A phenylalanine on a β-strand, with a histidine, arginines and aspartates nearby, marks the site considered here on a KTSC domain-containing protein from Xanthobacter. The binder is a nanobody, numbered sequentially along its chain rather than by an antibody scheme. All structures and effects on binding are computed, and none has been measured.

Target sequence: MNALAQPIVPAAEVSATDDVLIHVRFAPNADIFTIDRLPEGQSGKAWFEHLYANASSYYRTFANGRGFFRIPASVFATL

Starting nanobody: QVQLQESGGGSVQAGGSLTLSCAASGYTSSIYAMGWFRQAPGKENEGVAAINIRDGSTTYADSVKGRFTISRDNAKDTVYLRMNSLKPEDTAIYYCASFIYIGSPYDFNEYWGQGTQVTVSS

Predicted complex (target, then binder):
């Protein structure tokens, strides 16, 4: 059977000044409670879905509905 | 090390108004968002309203849009929840929460108030 290879996750790094950090907190019903850099006139759900569709490799999750994107600024500029 | 003190809860007739306050103290400079959750008897916690301290944007639960307004007083590290057109379904314990990012994005912390009761009589 195939070996279960898990990528080595690097130790947490201090954020570089050119990374964009986007924190997300979900409510228990999975609605967005708060999300960073929400564009004017856009719902939190639409913003999260856009970020996840285009930058999911930069997304990390935590317990209690918490997560963040840590997106290089050059990548964020294309979103 | 953030302390949150809620106030402004109480009893009101349906159609009435209340304003809740939440004052933050301690290491408040790293708070990036504050907001309100509520819990009615026999129900899960529900997010009510949040304000992002860094960009001023707000979010609301669908059940309170148009009736509730969250706002912030930057000089006092205080957020307010103005609740108008109250309904019996708004009866709950309301909790203030603050969300902190310190240094690394993996140092993500939350601090919670003790809760304040809001009771809306029909």
């Amino acid at each position: 059977m195939n070996a279960l290879a898990q990528p080595i996750v690097p130790a947490a790094e201090v954020s570089a000044t050119d990374d964009v950090l986007i924190h997300v907190r979900f409510a228990p019903n999975a609605d967005i409670f708060t999300i960073d850099r929400l564009p004017e006139g856009q719902s939190g759900k639409a913003w999260f879905e856009h970020l996840y569709a285009n930058a999911s490799s930069y997304y990390r999750t935590f317990a209690n509905g918490r997560g963040f994107f840590r997106i290089p600024a050059s990548v964020f500029a294309t979103l | 090390q953030v302390q949150l003190q809620e106030s402004g809860g109480g009893s009101v007739q349906a159609g009435g108004s209340l304003t809740l306050s939440c004052a933050a103290s301690g290491y408040t400079s790293s708070i990036y968002a504050m907001g309100w959750f509520r819990q009615a008897p026999g129900k899960e916690n529900e997010g009510v309203a949040a304000i992002n301290i860094r960009d001023g944007s707000t979010t609301y639960a669908d059940s309170v849009k148009g009736r509730f307004t969250i706002s912030r007083d930057n000089a006092k590290d205080t957020v307010y929840l103005r609740m108008n057109s109250l309904k019996p379904e708004d009866t709950a314990i309301y909790y203030c929460a603050s969300f902190i990012y310190i240094g690394s994005p993996y140092d993500f912390n939350e601090y919670w108030g003790q809760g304040t009761q809001v009771t809306v009589s029909s």

At the start, the target's Phe33 touches the binder's Phe37, Ala50 and Phe99. CDR2 lies along the target's Asp36 to Leu38, while CDR3 reaches its His23, Arg25, Phe62, Arg66 and Phe68. Every mutation is in the binder, and each design is built on and compared with the reference, the best design so far.

The first design combines Asn52Ser and Asp55Gly in CDR2, and predicted binding is reduced. In the reference, Asn52 hydrogen-bonds to the target's Asp36, and Asp55 to the backbone of its Arg37. Serine is shorter and glycine has no side chain, so both bonds may be lost, although the variant cannot be placed reliably enough to tell.

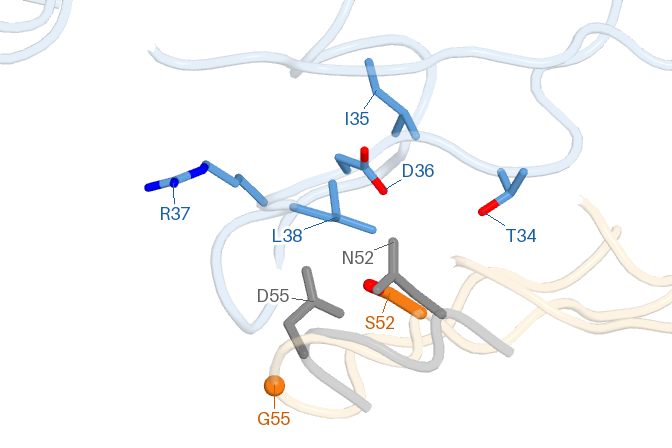
Asn52Ser and Asp55Gly beside the target's Asp36 and Arg37, with old side chains gray, new ones orange and target residues blue. The close-ups each come from a single predicted structure, whose polar contacts are dashed; the text goes by what most predictions agree on, which may be fewer bonds.

With Ala33Val and Asn52His, predicted affinity falls sharply. Ala33, in CDR1, rests against the target's Thr34, close to the Asp36 that Asn52 engages. Both replacements are bulkier and could crowd this stretch, but no dependable complex emerges to show it.

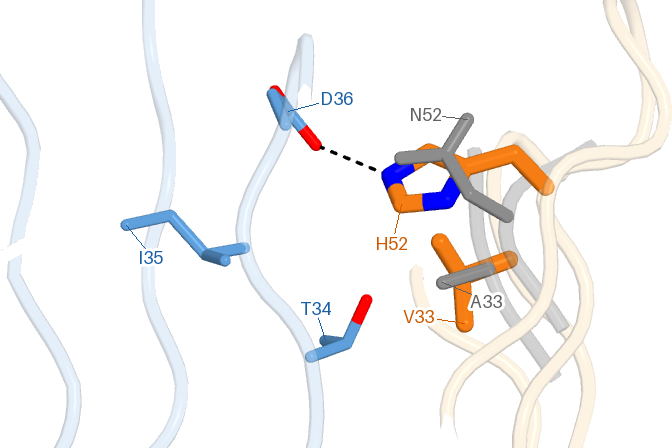
Ala33Val and Asn52His near the target's Thr34, Ile35 and Asp36.

Tyr32Asn with Tyr106Phe is expected to hurt. In CDR1, the small, polar asparagine fails to keep tyrosine's packing on the target's His23. In CDR3, Phe106 still meets the target's Phe62 but no longer its Phe68. Either loss could be responsible.

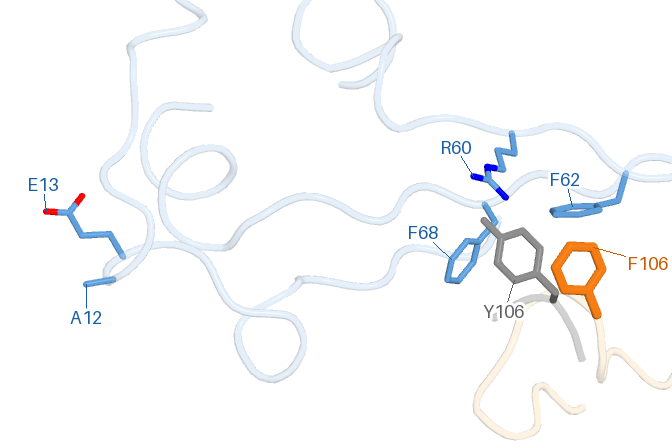
Tyr106Phe beside the target's Phe62 and Phe68.

Asn52Ser alone is predicted to be harmful. The binding mode again becomes uncertain, so this mutation is damaging even with Asp55 intact. A plausible reading is that serine's hydroxyl falls short of the target's Asp36, which the longer amide reaches.

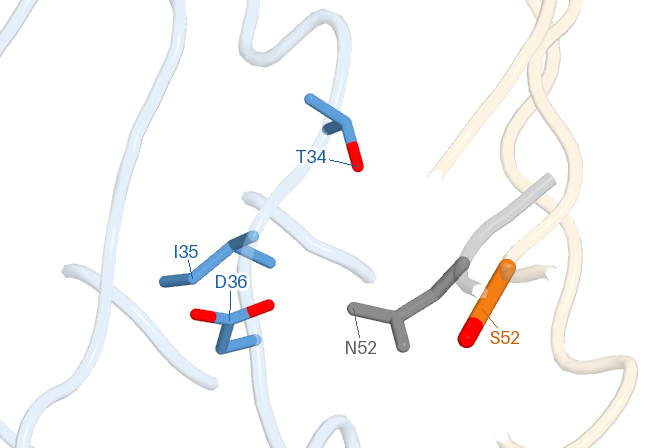
Asn52Ser near the target's Thr34 and Asp36.

When Tyr32Phe is paired with Tyr101Leu in CDR3, the modelled interface improves. Both new residues pack on the target's His23, as the tyrosines did, suggesting that nonpolar surface suffices there. The binder's Tyr106 meanwhile trades the target's Phe62 for Leu21 and Arg70. Neither mutation can be credited separately, and both pass into the new reference.

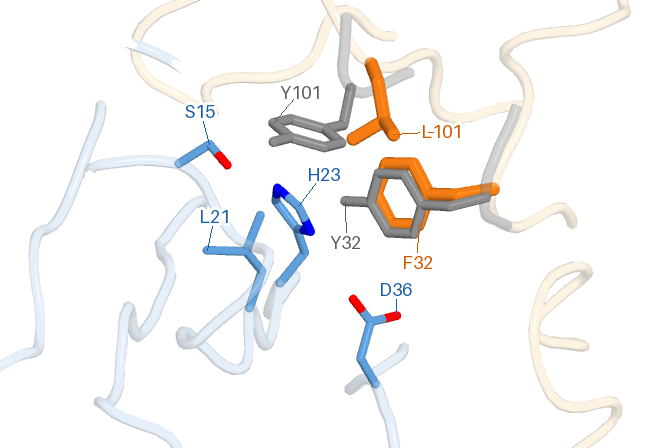
Tyr32Phe and Tyr101Leu around the target's His23 and Leu21.

Ala50Asn and Asn52Ile together greatly reduce predicted binding. A polar amide replaces the methyl that lay against the target's Phe33, while isoleucine cannot hydrogen-bond to its Asp36 through the side chain. Either mismatch might explain why no credible pose is found.

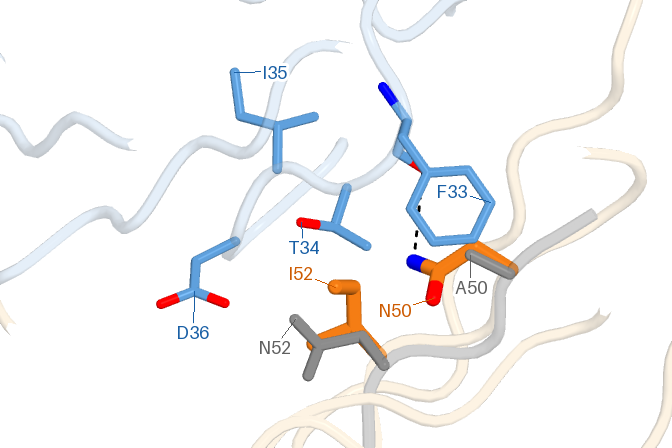
Ala50Asn and Asn52Ile near the target's Phe33 and Asp36.

Thr59Tyr, in CDR2, raises predicted affinity. Threonine hydrogen-bonded to the backbone of the target's Phe33; tyrosine instead packs along Asp31, Ile32 and Phe33 and hydrogen-bonds to Asp31. The rest of the loop also engages further, with Asn52 bonding to the target's Thr34, Asp55 to its Leu38 backbone, and Arg54 packing on its Asp36. A long ring with a polar tip seems to suit this surface, and the design becomes the reference.

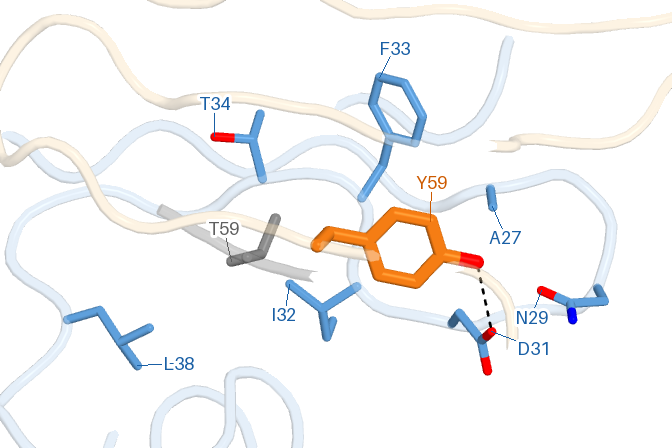
Thr59Tyr against the target's Asp31, Ile32 and Phe33.

On going to Tyr59Trp, the modelled interface deteriorates. Tryptophan covers the same target residues, but exchanges the hydrogen bond to Asp31 for one to the Ile32 backbone. The binder's Pro105 also gains a backbone bond to the target's His23. Since the packing survives, tyrosine's bond to Asp31 is probably worth more than these substitutes.

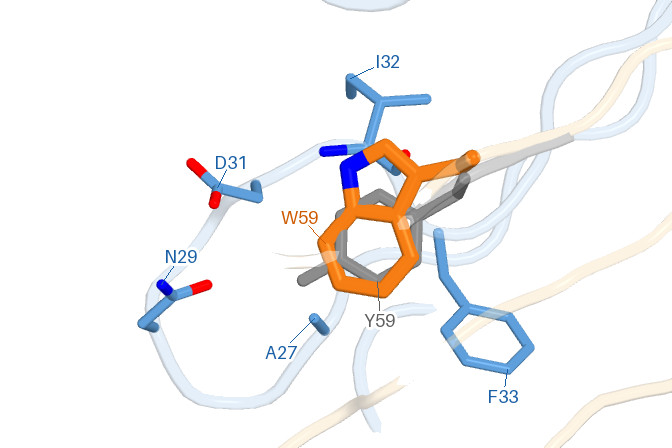
Tyr59Trp beside the target's Asp31, Ile32 and Phe33.

Ser57Leu is expected to hurt badly. Leucine touches the target's Leu38 just as serine did, but its CDR2 neighbours suffer: Arg54 loses a hydrogen bond to the target's His23 and its packing on Asp36, and Asp55 loses the Arg37 backbone. The added bulk appears to unseat the loop, however attractive a leucine pair looks.

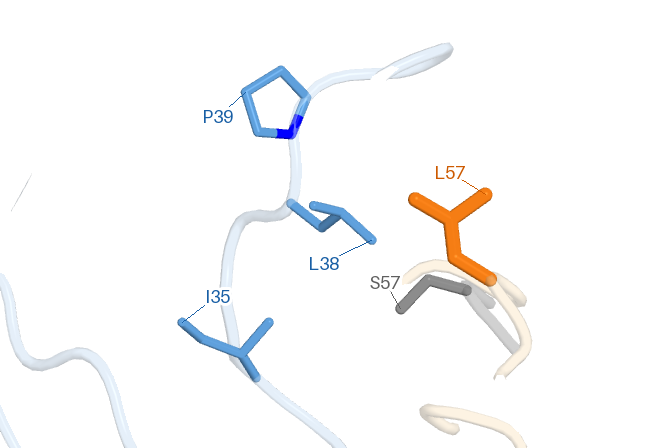
Ser57Leu next to the target's Ile35, Leu38 and Pro39.

For Phe32Leu with Phe108Leu, predicted affinity drops steeply. Phe32 lay on the target's His23, and Phe108, in CDR3, spanned its His23, Val24, Arg25 and Arg66. Flat rings can stack against histidine and arginine in a way leucine cannot, but with the pose unresolved, neither mutation can be singled out.

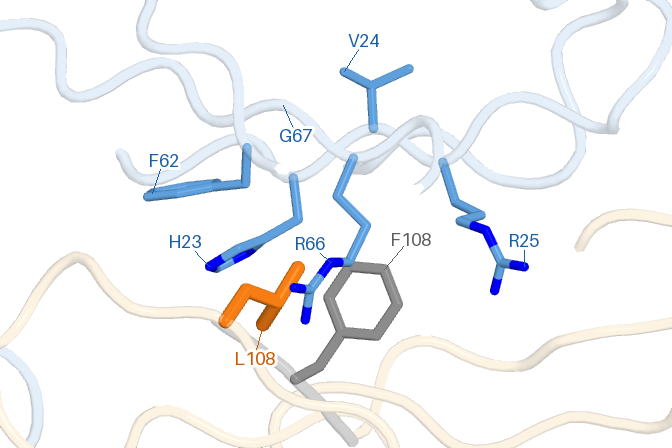
Phe108Leu among the target's His23, Val24, Arg25 and Arg66.

Glu110Ala, in CDR3, is predicted to be very harmful. Glutamate forms a salt bridge with the target's Arg25 and packs on its Arg66. Alanine offers neither charge nor reach, and the complex is no longer modelled with confidence, which suggests that this pairing anchors the loop.

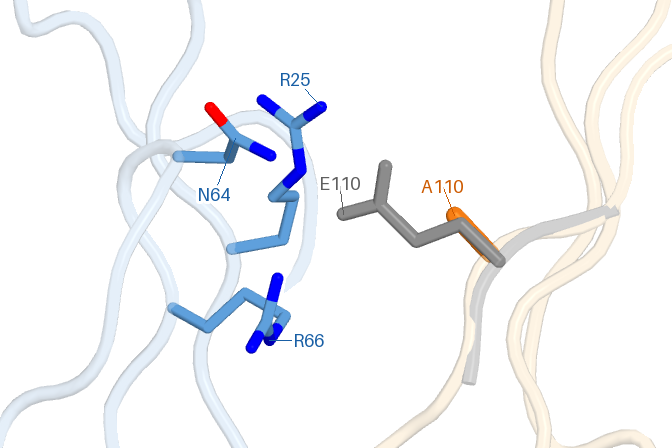
Glu110Ala laid onto the reference pose, near the target's Arg25 and Arg66.

Pro105Leu leaves predicted binding essentially unchanged. Proline only grazes the target's Phe68, whereas leucine packs on its Leu21 and makes a backbone hydrogen bond to its His23. These contacts do not explain the lack of gain, and the reference keeps proline.

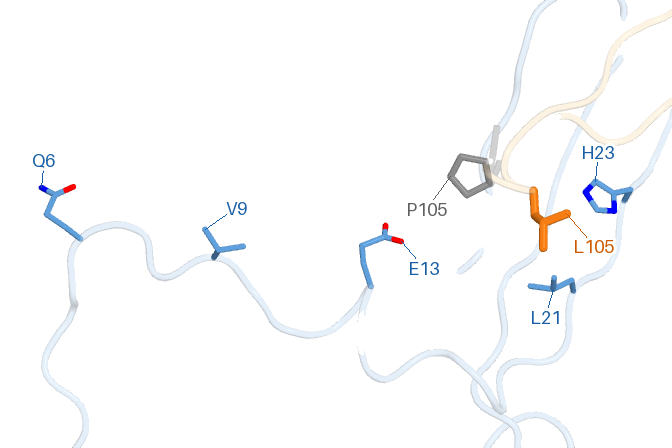
Pro105Leu near the target's Leu21 and His23.

Combining Gly35Phe in CDR1 with Leu101Gln lowers predicted affinity. Glycine scarcely reached the target's Phe33; the new ring packs on Ala27, Pro28 and Phe33, while Gln101 has no lasting contact in place of leucine's with His23. The binder shifts, gaining the target's Asn64 but pulling Phe32 off His23, Ala33 off Thr34 and Phe37 off Pro28. Filling the space may simply displace it.

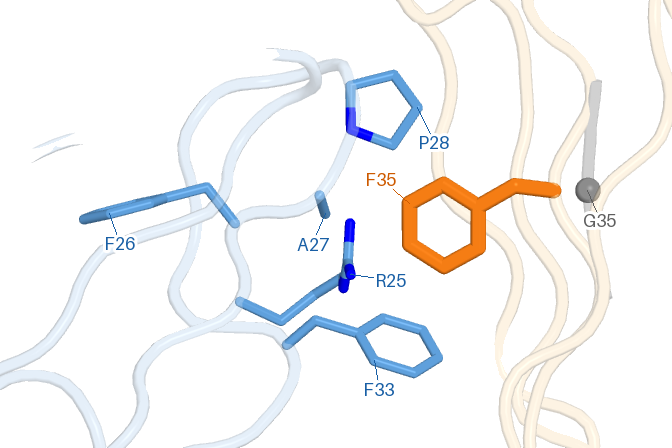
Gly35Phe by the target's Ala27, Pro28 and Phe33, with the old binder laid onto the new pose.

Under Tyr59Arg, predicted binding is severely reduced. Arginine might in principle pair with the target's Asp31, yet no trustworthy pose results. Its flexible chain presumably cannot replace a ring lying across the target's Asp31, Ile32 and Phe33.

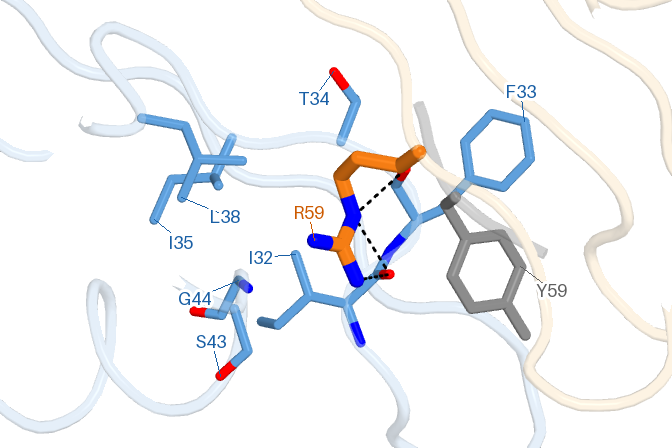
Tyr59Arg near the target's Ile32, Phe33 and Thr34.

Glu110Asp makes the modelled interface deteriorate markedly. The charge is retained on a side chain one methylene shorter, and the pose becomes as uncertain as with alanine. Reaching the target's Arg25 while lying against its Arg66 apparently takes glutamate's full length.

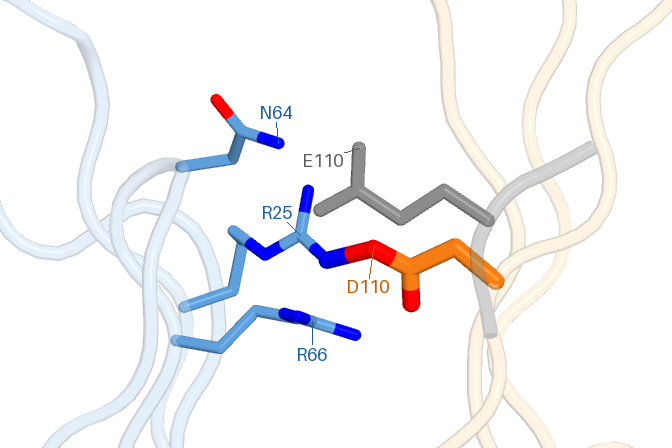
Glu110Asp near the target's Arg25 and Arg66.

Gly35Met with Leu101Val is expected to do substantial harm. Methionine packs on the target's Pro28 and Phe33, but the short valine loses hold of His23. The binder moves much as it did with Gly35Phe, its Phe32 leaving the target's His23 for Thr34. Both designs also alter position 101, so bulk at 35 is a suspected cause rather than an isolated one.

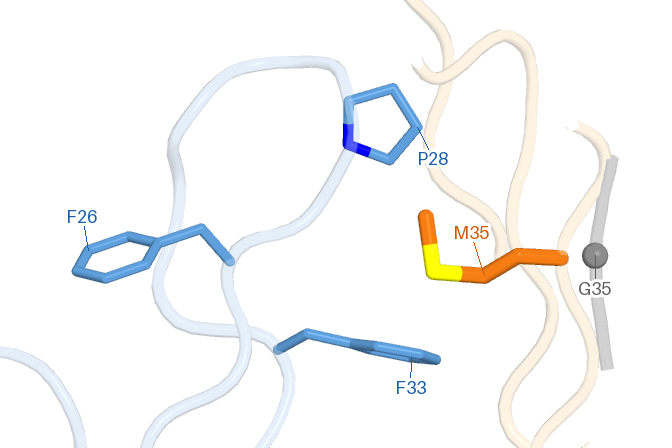
Gly35Met by the target's Pro28 and Phe33, with the old binder laid onto the new pose.

With Asp55Val and Tyr59Ala, predicted affinity falls a long way. Valine cannot accept aspartate's hydrogen bonds from the backbone of the target's Arg37 and Leu38, and alanine lacks the ring and hydroxyl that engaged its Asp31 to Phe33. No convincing complex is obtained, perhaps because CDR2 loses both supports at once.

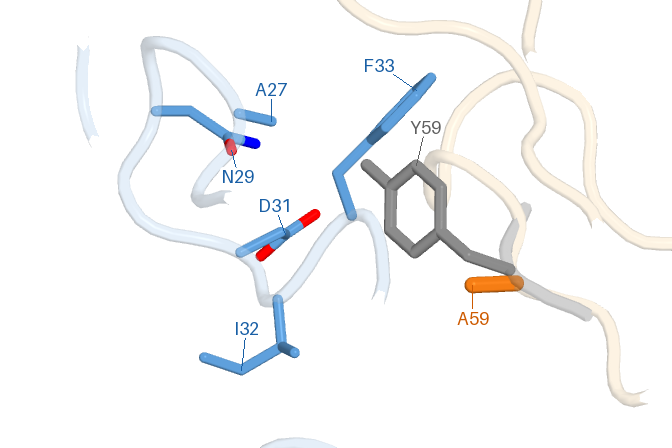
Tyr59Ala laid onto the reference pose, near the target's Asp31, Ile32 and Phe33.

Tyr106Gly is predicted to be helpful. In the reference, tyrosine packs on the target's Val9, Phe62, Phe68 and Arg70 and hydrogen-bonds to Arg70; glycine merely brushes His23, Phe62 and Phe68. The binder's Arg54 and Tyr59 also lose some packing, so these changes do not account for the gain. Glycine may let CDR3 settle differently, since the neighbouring Asp107 now packs on the target's Phe62 and forms a salt bridge with its Arg66. The mutation is kept.

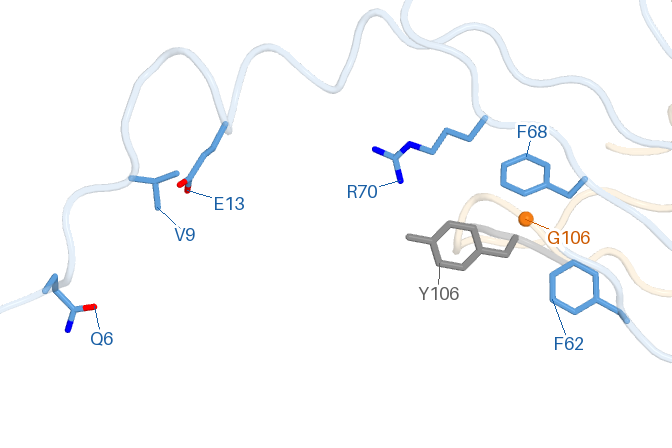
Tyr106Gly near the target's Phe62, Phe68 and Arg70.

This last design is the best overall. It carries Tyr32Phe, Thr59Tyr, Tyr101Leu and Tyr106Gly, its interface is confidently modelled, and its predicted binding is greatly improved over the start.

Final nanobody: QVQLQESGGGSVQAGGSLTLSCAASGYTSSIFAMGWFRQAPGKENEGVAAINIRDGSTYYADSVKGRFTISRDNAKDTVYLRMNSLKPEDTAIYYCASFILIGSPGDFNEYWGQGTQVTVSS

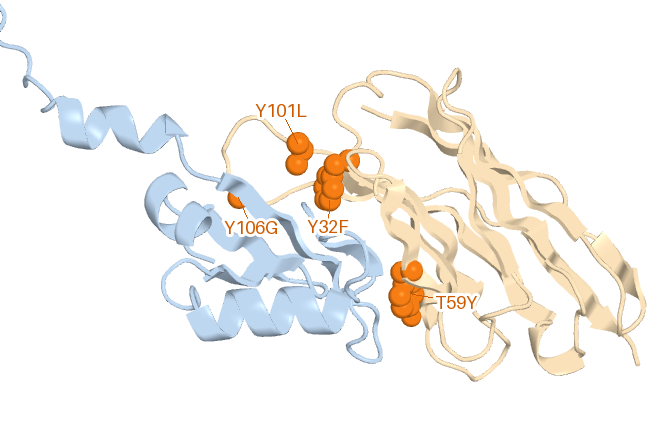
The whole final complex, with the target pale blue, the binder pale orange and side chains that differ from the start as orange spheres.

For this target, the predictions favor a binder that surrounds His23 with nonpolar side chains, here Phe32, Leu101 and Phe108, and covers the target's Phe33 with Phe37, Ala50, Phe99 and Tyr59. Tyrosine is preferred at 59, probably because it both packs and bonds to the target's Asp31. The target's stretch from Thr34 to Leu38 is best met by the polar Asn52, Arg54 and Asp55 with a small residue at 57. Its Arg25 and Arg66 call for acidic partners, above all a full-length glutamate at 110. Position 105 accepts proline or leucine, and 106 does better with glycine than tyrosine.

The predictions argue against shortening Asn52 or Glu110, enlarging Ser57, or putting tryptophan or arginine at 59. Less certainly, because the mutations came in pairs, they discourage bulk at binder positions 33, 35 and 50, removal of Asp55, and smaller or more polar side chains facing the target's His23.